Researcher: The target is a methyltransferase domain-containing protein from Algoriphagus: MKDPRYHWEEVYQTKDSTKVGWFQSKPEKSLSCIHKIDLPKDVRIIDVGGGDSLLVDHLLDEGYKGLHVLDISNGALKNAQNRLASKSSQVFWHAQDILQGLDPSLKFDLWHDRAAFHFFTEEKDQIRYREIVSASLNKGGFFIIGTFSPKGPNTCSGLPICQYSIAALSHFFSKSFRLFEGFNYDHITPSGSIQNYSMAILRRR

The starting binder is a nanobody: QVQLVESGGGLVQPGRSLRLSCAASGYSISLQTMAWYRQAPGKQRELVASIYFDDKTNYADSVKGRFTISRDNGKNTVYLQMNSLKPEDTAVYYCNVMAIDYWGQGTQVTVSS

Here is the predicted structure of the unmutated complex.
Amino acid sequence: MKDPRYHWEEVYQTKDSTKVGWFQSKPEKSLSCIHKIDLPKDVRIIDVGGGDSLLVDHLLDEGYKGLHVLDISNGALKNAQNRLASKSSQVFWHAQDILQGLDPSLKFDLWHDRAAFHFFTEEKDQIRYREIVSASLNKGGFFIIGTFSPKGPNTCSGLPICQYSIAALSHFFSKSFRLFEGFNYDHITPSGSIQNYSMAILRRR
Amino acid sequence: QVQLVESGGGLVQPGRSLRLSCAASGYSISLQTMAWYRQAPGKQRELVASIYFDDKTNYADSVKGRFTISRDNGKNTVYLQMNSLKPEDTAVYYCNVMAIDYWGQGTQVTVSS
Repeated sequence: MKDPRYHWEEVYQTKDSTKVGWFQSKPEKSLSCIHKIDLPKDVRIIDVGGGDSLLVDHLLDEGYKGLHVLDISNGALKNAQNRLASKSSQVFWHAQDILQGLDPSLKFDLWHDRAAFHFFTEEKDQIRYREIVSASLNKGGFFIIGTFSPKGPNTCSGLPICQYSIAALSHFFSKSFRLFEGFNYDHITPSGSIQNYSMAILRRR
Repeated sequence: QVQLVESGGGLVQPGRSLRLSCAASGYSISLQTMAWYRQAPGKQRELVASIYFDDKTNYADSVKGRFTISRDNGKNTVYLQMNSLKPEDTAVYYCNVMAIDYWGQGTQVTVSS
């Protein structure tokens, strides 16, 4: 099986970041979820599959101190670092496949994943991801996850994805997480296409 | 395990040089901004030098022209070359990944005649 890193490196090397289907000039739904949780500014936050998303830029502007960004693509992370310039020193960058796991000494209070988990179409990978997020979040910490819903697309960036309802997300993670809130929303791509998302806020038991 | 281990400190006379090393384990330093801080007795910890992911560097005014930060990504190690040392450089020196609040035991540098 091809290493997914090659796909994502090609995407971030060859495409304008403002024109990819997942681009958001302001990630309002993610920010709204984070504001609703209302965590202290010094908590540790990880954006899994963050790519060159502007979420980290907004969180830095709001004064959050414990920011981590993880993506399999070095090119995506370099784009974000270049954009942030000197502020990039305030973020811990992870260039890796999340399925390899994180250092056990790194515990988080907020785990954010928008459109990364749904690329894991094999059950073994989904279970591995669940194990990692469960082990990496502190008790009482929050897990924000957004995927394409059953009404949304079934591919992204030319790759297959698994769609999830809010109920399916809640059930899949239910051993270690309790549903705090869920909603569906439409993301409008730069080209005008509509992508329906399921967004869930889960809390680590 | 995320670890940073500083070494290379010691007692030296004014005007001499030391080279500090910081070996990182548990992650790659290549994507991070790495820094050296120092703390003299009774004073707050201060930034001495930093090196960005793209090797751009910054220095405290008190050390510009005398100290050089560098790194070897292949050895996962950061260095601080300290030339023309002065008594006011006496401190415990700490290496840090700037984004996370983790501090090892540091390495003592004492500049005295």

How does it sit?

Modeller: All structures and outcomes here are computed rather than measured, with each effect judged by comparing predicted interfaces. Numbering is sequential along each chain, not by an antibody scheme.

Binder Tyr27 and Gln32 in CDR1, with Val97, Ala99 and Ile100 in CDR3, gather around Phe92 on a target strand. Binder Leu31 lies further along that strand, while Thr33 and CDR2 meet helical residues. The nanobody's first two residues hydrogen-bond through their backbone to target Asp103.

Researcher: With that as the reference, what does p.Tyr27Met + p.Gln32Lys do?

Modeller: Both original residues rest on target Phe92, and Gln32 also hydrogen-bonds to the backbone of target Trp93. This mutant is predicted to destabilize the complex greatly. No reliable pose emerges, perhaps because lysine cannot reproduce the amide's hydrogen bonding.

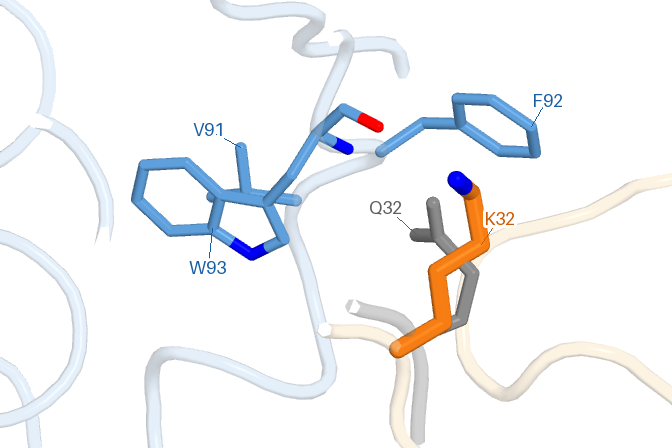
Binder p.Gln32Lys is overlaid on the reference pose, old side chain gray and new orange, with target Val91, Phe92 and Trp93 blue. Throughout, dashed lines are the polar contacts of just the one model drawn; only those that persist from model to model count as bonds in the text.

Researcher: And p.Tyr52Phe + p.Phe53Met + p.Ala99Ile?

Modeller: In CDR2, Tyr52 touches target Ser86 and Ser89, and Phe53 covers target Gln81 and Asn82. Ala99 lies against target residues 90 to 92, its backbone bonded to that of Ser89. The predicted effect is strongly negative. The binder's placement becomes uncertain; isoleucine may be too bulky for so close an approach.

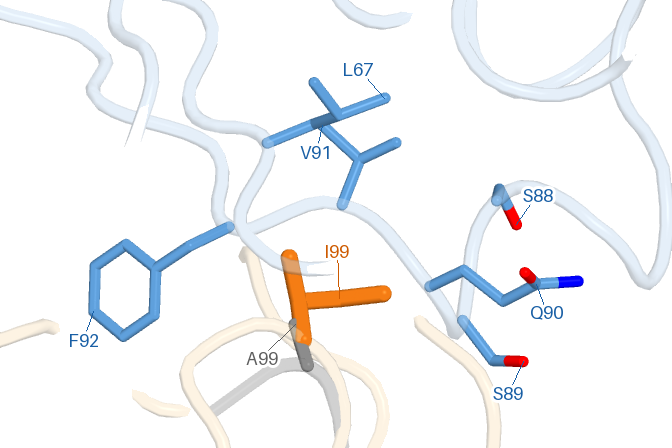
Binder p.Ala99Ile is overlaid near target Ser89 to Phe92.

Researcher: What about p.Leu31Tyr + p.Phe53Trp + p.Ile100Ala?

Modeller: Leu31 contacts target Trp93 and Ala95, with a backbone hydrogen bond to Gln81. Phe53 meets the target helix, and Ile100 target Phe92. The mutant is far inferior by the score and lacks a dependable pose. Larger rings might crowd the helix while alanine gives up hydrophobic contact.

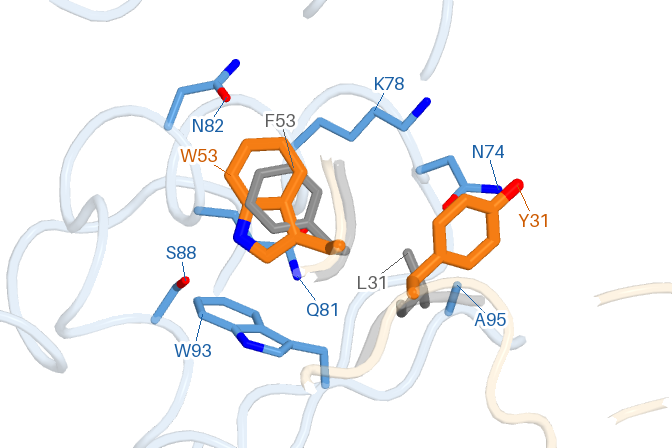
Binder p.Leu31Tyr + p.Phe53Trp is overlaid near target Gln81, Asn82 and Trp93.

Researcher: How does p.Gly26Leu + p.Tyr52Val fare?

Modeller: Gly26 in CDR1 grazes target Asp103, and Tyr52 leans on the two target serines. The pair is predicted to stabilize the complex and becomes the reference. Leu26 only brushes target Asp103, and Val52 target Ser89. Binder Thr33 gains a hydrogen bond to that serine, while the N-terminus lets go of Asp103. A smaller residue 52 may let Thr33 settle closer.

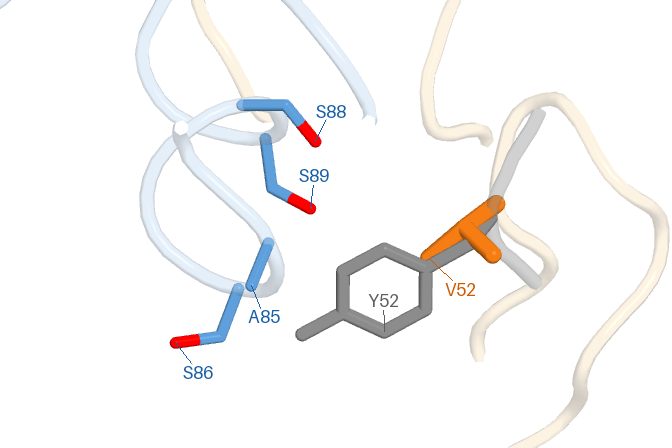
Binder p.Tyr52Val appears beside target Ser86 and Ser89.

Researcher: What happens with p.Leu31Ile + p.Phe53Thr?

Modeller: Leu31 sits on target Trp93 and Ala95, and Phe53 on target Gln81 and Asn82. By the score, this mutant is much inferior. Ile31 adds target His94 and Thr53 hydrogen-bonds to target Gln81, but the Asn82 contact and binder Thr33's hydrogen bond disappear. The new contacts probably cannot replace a broad ring.

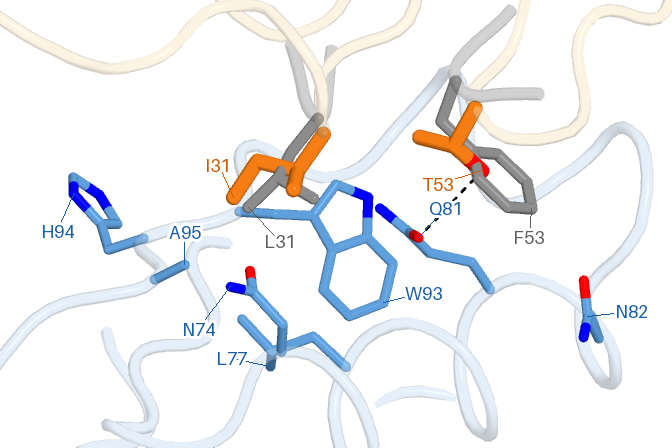
Binder p.Leu31Ile + p.Phe53Thr is shown with target Gln81, Asn82 and His94.

Researcher: And p.Leu31Glu + p.Phe53Tyr, replacing those same strand and helix contacts?

Modeller: A large destabilization is predicted, with no trustworthy pose. Burying a carboxylate beside target Trp93 could be costly, and the tyrosine hydroxyl may not fit.

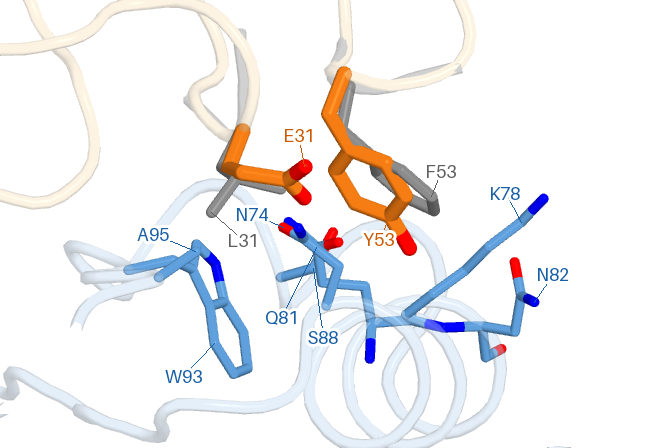
Binder p.Leu31Glu + p.Phe53Tyr is overlaid near target Gln81 and Trp93.

Researcher: What of p.Leu26Ile + p.Thr33Glu + p.Phe53Leu?

Modeller: Leu26 skims target Asp103, Thr33 bonds to target Ser89, and Phe53 covers the helix. The predicted effect is negative and large. The new contacts are unresolved, but glutamate may be too long for threonine's place.

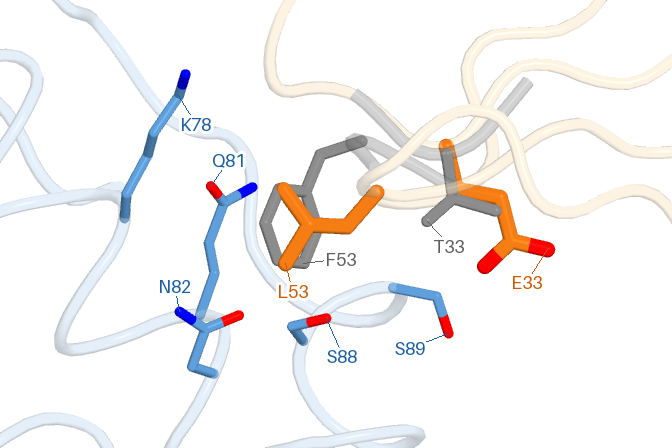
Binder p.Thr33Glu + p.Phe53Leu appears with target Gln81, Asn82 and Ser89.

Researcher: And p.Thr33Val + p.Phe53Ile?

Modeller: These again replace the partners of target Ser89, Gln81 and Asn82. The mutant is predicted to destabilize the complex severely, and cannot be placed with confidence. Valine keeps threonine's shape without its hydroxyl, so the hydrogen bond may matter, though losing the ring could suffice.

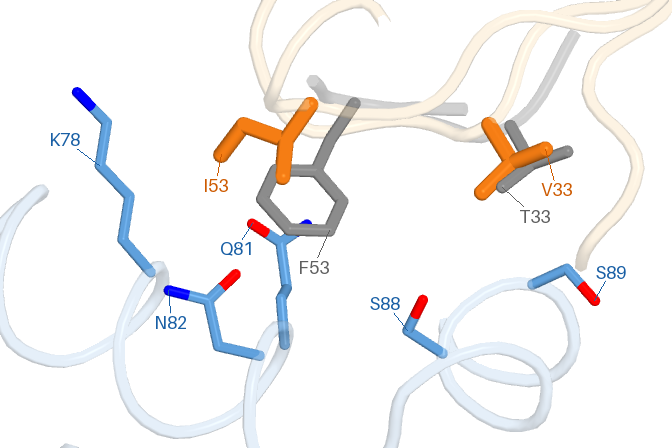
Binder p.Thr33Val + p.Phe53Ile is drawn with target Gln81, Asn82 and Ser89.

Researcher: What does p.Tyr27Gln + p.Leu31Phe do?

Modeller: Tyr27 rests on target Phe92, and Leu31 on target Trp93 and Ala95. This mutant is superior by the score and becomes the reference. Phe31 keeps leucine's contacts and adds target Asn74, Leu77 and Lys78, while Gln27 merely grazes target Gln96. The N-terminal bonds to target Asp103 return. The phenyl ring plausibly fills a hydrophobic groove between helix and strand, although neither mutation is tested alone.

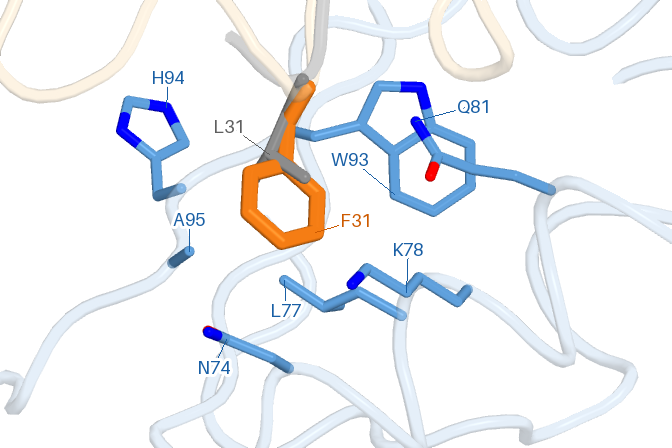
Binder p.Leu31Phe is shown among target Asn74, Leu77, Lys78 and Trp93.

Researcher: How about p.Thr33His + p.Phe53Arg + p.Ile100Glu?

Modeller: Thr33 bonds to target Ser89, Phe53 now also reaches target Ser88, and Ile100 touches target Phe92. The predicted effect is sharply negative, leaving no credible pose. Two hydrophobic contact residues become charged, which probably makes them harder to bury.

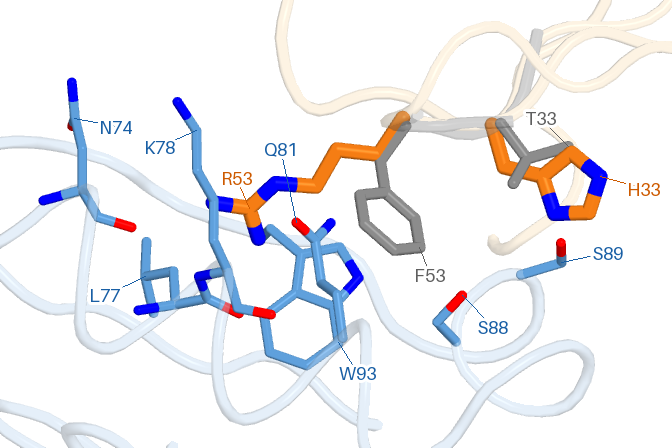
Binder p.Thr33His + p.Phe53Arg is overlaid near target Lys78, Gln81 and Ser89.

Researcher: And p.Ser30Gly + p.Met98Lys + p.Asp101Asn?

Modeller: Ser30 in CDR1 and Asp101 in CDR3 have no consistent target partner, and Met98 in CDR3 just brushes target Ser89. Together the mutations are predicted to stabilize the complex, and all three are carried forward. The contacts stay essentially the same and do not explain the gain.

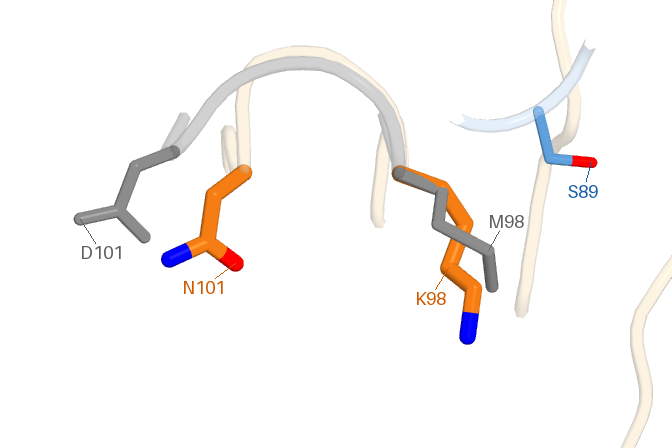
Binder p.Met98Lys + p.Asp101Asn appears with target Ser89.

Researcher: What follows from p.Lys98Leu + p.Ile100Met?

Modeller: Lys98 skims target Ser89, and Ile100 lies on target Phe92. The mutant is inferior by the score. Leu98 remains marginal, while Met100 keeps Phe92 and adds target His68. Methionine's flexibility or the lost charge might outweigh that extra contact.

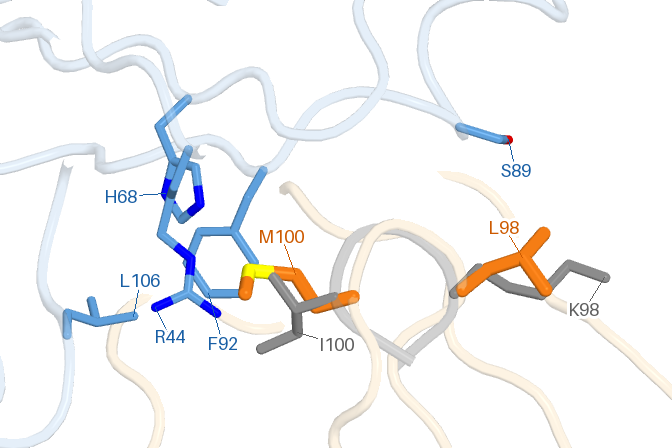
Binder p.Lys98Leu + p.Ile100Met is drawn with target His68, Ser89 and Phe92.

Researcher: And p.Leu26Arg + p.Gln32Val + p.Thr33His?

Modeller: In this reference, Leu26 joins Gln32 on target Phe92, and Gln32 and Thr33 hydrogen-bond to target Trp93 and Ser89 respectively. The prediction is a major destabilization, without a settled pose. Valine cannot make glutamine's side-chain bond, and arginine and histidine may fit poorly.

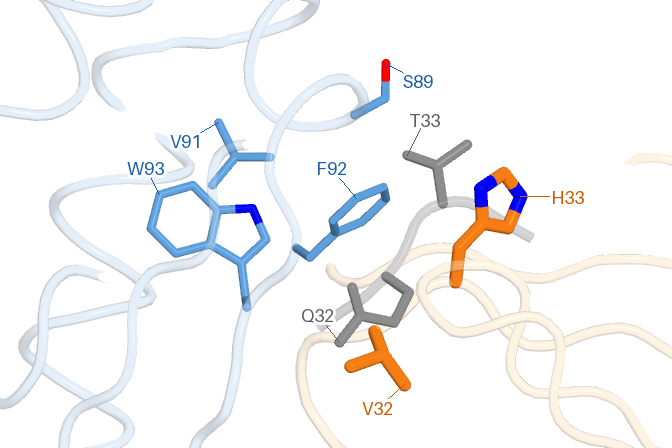
Binder p.Gln32Val + p.Thr33His is shown beside target Ser89, Phe92 and Trp93.

Researcher: How does p.Thr33Asn + p.Phe53Asn compare?

Modeller: Thr33 bonds to target Ser89, and Phe53 spans target Gln81, Asn82 and Ser88. It is far inferior by the score. Asn33 touches Ser89 without the bond, and Asn53 scarcely reaches Asn82. Binder Ser28 gains contact with target Ala95, apparently too little to compensate.

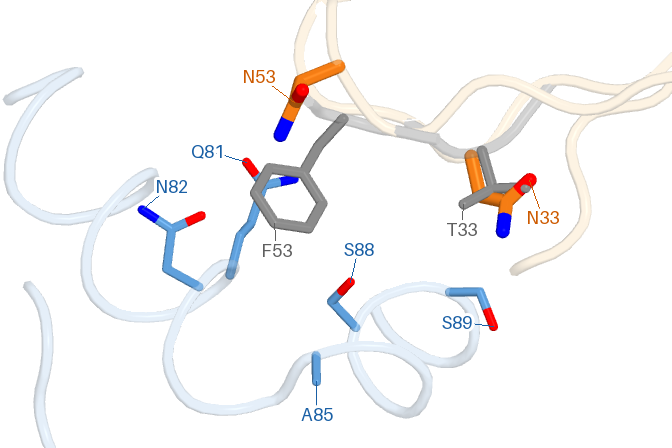
Binder p.Thr33Asn + p.Phe53Asn appears with target Gln81, Asn82 and Ser89.

Researcher: What about p.Gln27Tyr + p.Phe31Leu + p.Asn101Asp?

Modeller: Gln27 and Asn101 have no lasting contacts, while Phe31 bridges the target's helix and strand. Restoring these starting residues has a negative predicted effect. Tyr27 regains target Phe92 as binder Leu26 shifts from it to target Asp103, and Leu31 loses target Asn74, Leu77 and Lys78. That supports the groove explanation without isolating it.

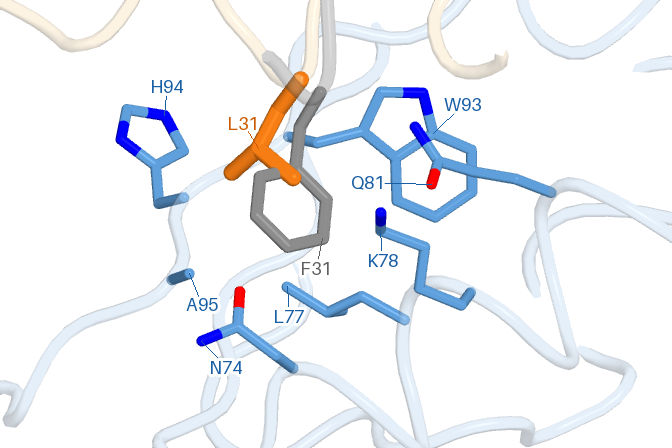
Binder p.Phe31Leu is shown among target Asn74, Leu77, Lys78 and Trp93.

Researcher: And p.Ser28Tyr + p.Tyr102Arg?

Modeller: Ser28 in CDR1 lightly touches target residues 93 to 95, and Tyr102 in CDR3 grazes target Arg44, Ser105 and Leu106. The predicted effect is roughly neutral, so the reference stays. Tyr28 lies along target residues 92 to 95 and hydrogen-bonds to His94, while Arg102 finds no stable partner. A gain and a loss may cancel, or neither may matter much.

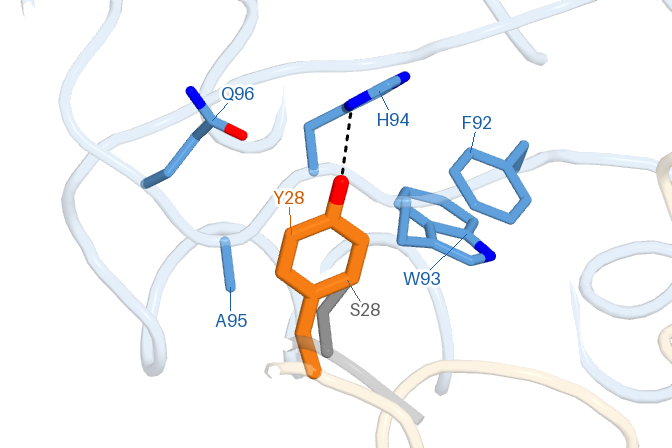
Binder p.Ser28Tyr is drawn beside target Phe92 to Gln96.

Researcher: Which design is best overall?

Modeller: The one carrying p.Gly26Leu + p.Tyr27Gln + p.Ser30Gly + p.Leu31Phe + p.Tyr52Val + p.Met98Lys + p.Asp101Asn. It is far superior to the start by the score, and its interface is predicted with moderate confidence.

Its sequence is: QVQLVESGGGLVQPGRSLRLSCAASLQSIGFQTMAWYRQAPGKQRELVASIVFDDKTNYADSVKGRFTISRDNGKNTVYLQMNSLKPEDTAVYYCNVKAINYWGQGTQVTVSS

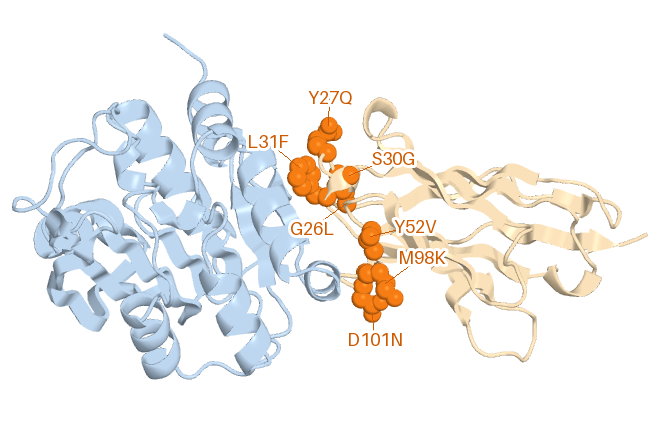
The final complex shows the target pale blue and the binder pale orange, with changed side chains as orange spheres.

Researcher: So what does this target want from a binder?

Modeller: The predictions favor hydrophobic cover for target Phe92, supplied by binder Leu26, Val97, a small Ala99 and Ile100. They favor phenylalanine at binder position 31, between helix and strand, and at 53, against target Gln81 and Asn82. Binder Gln32 and Thr33 provide hydrogen bonds to the target's Trp93 backbone and Ser89, and a small residue suffices at binder position 52.

They disfavor charges at binder positions 31, 32, 33, 53 and 100, and the loss of those hydrogen bonds. Every mutant replacing Phe53 is far inferior, even with another aromatic, and added contacts do not guarantee a gain. Because the mutations always come in groups, each positional preference remains an inference.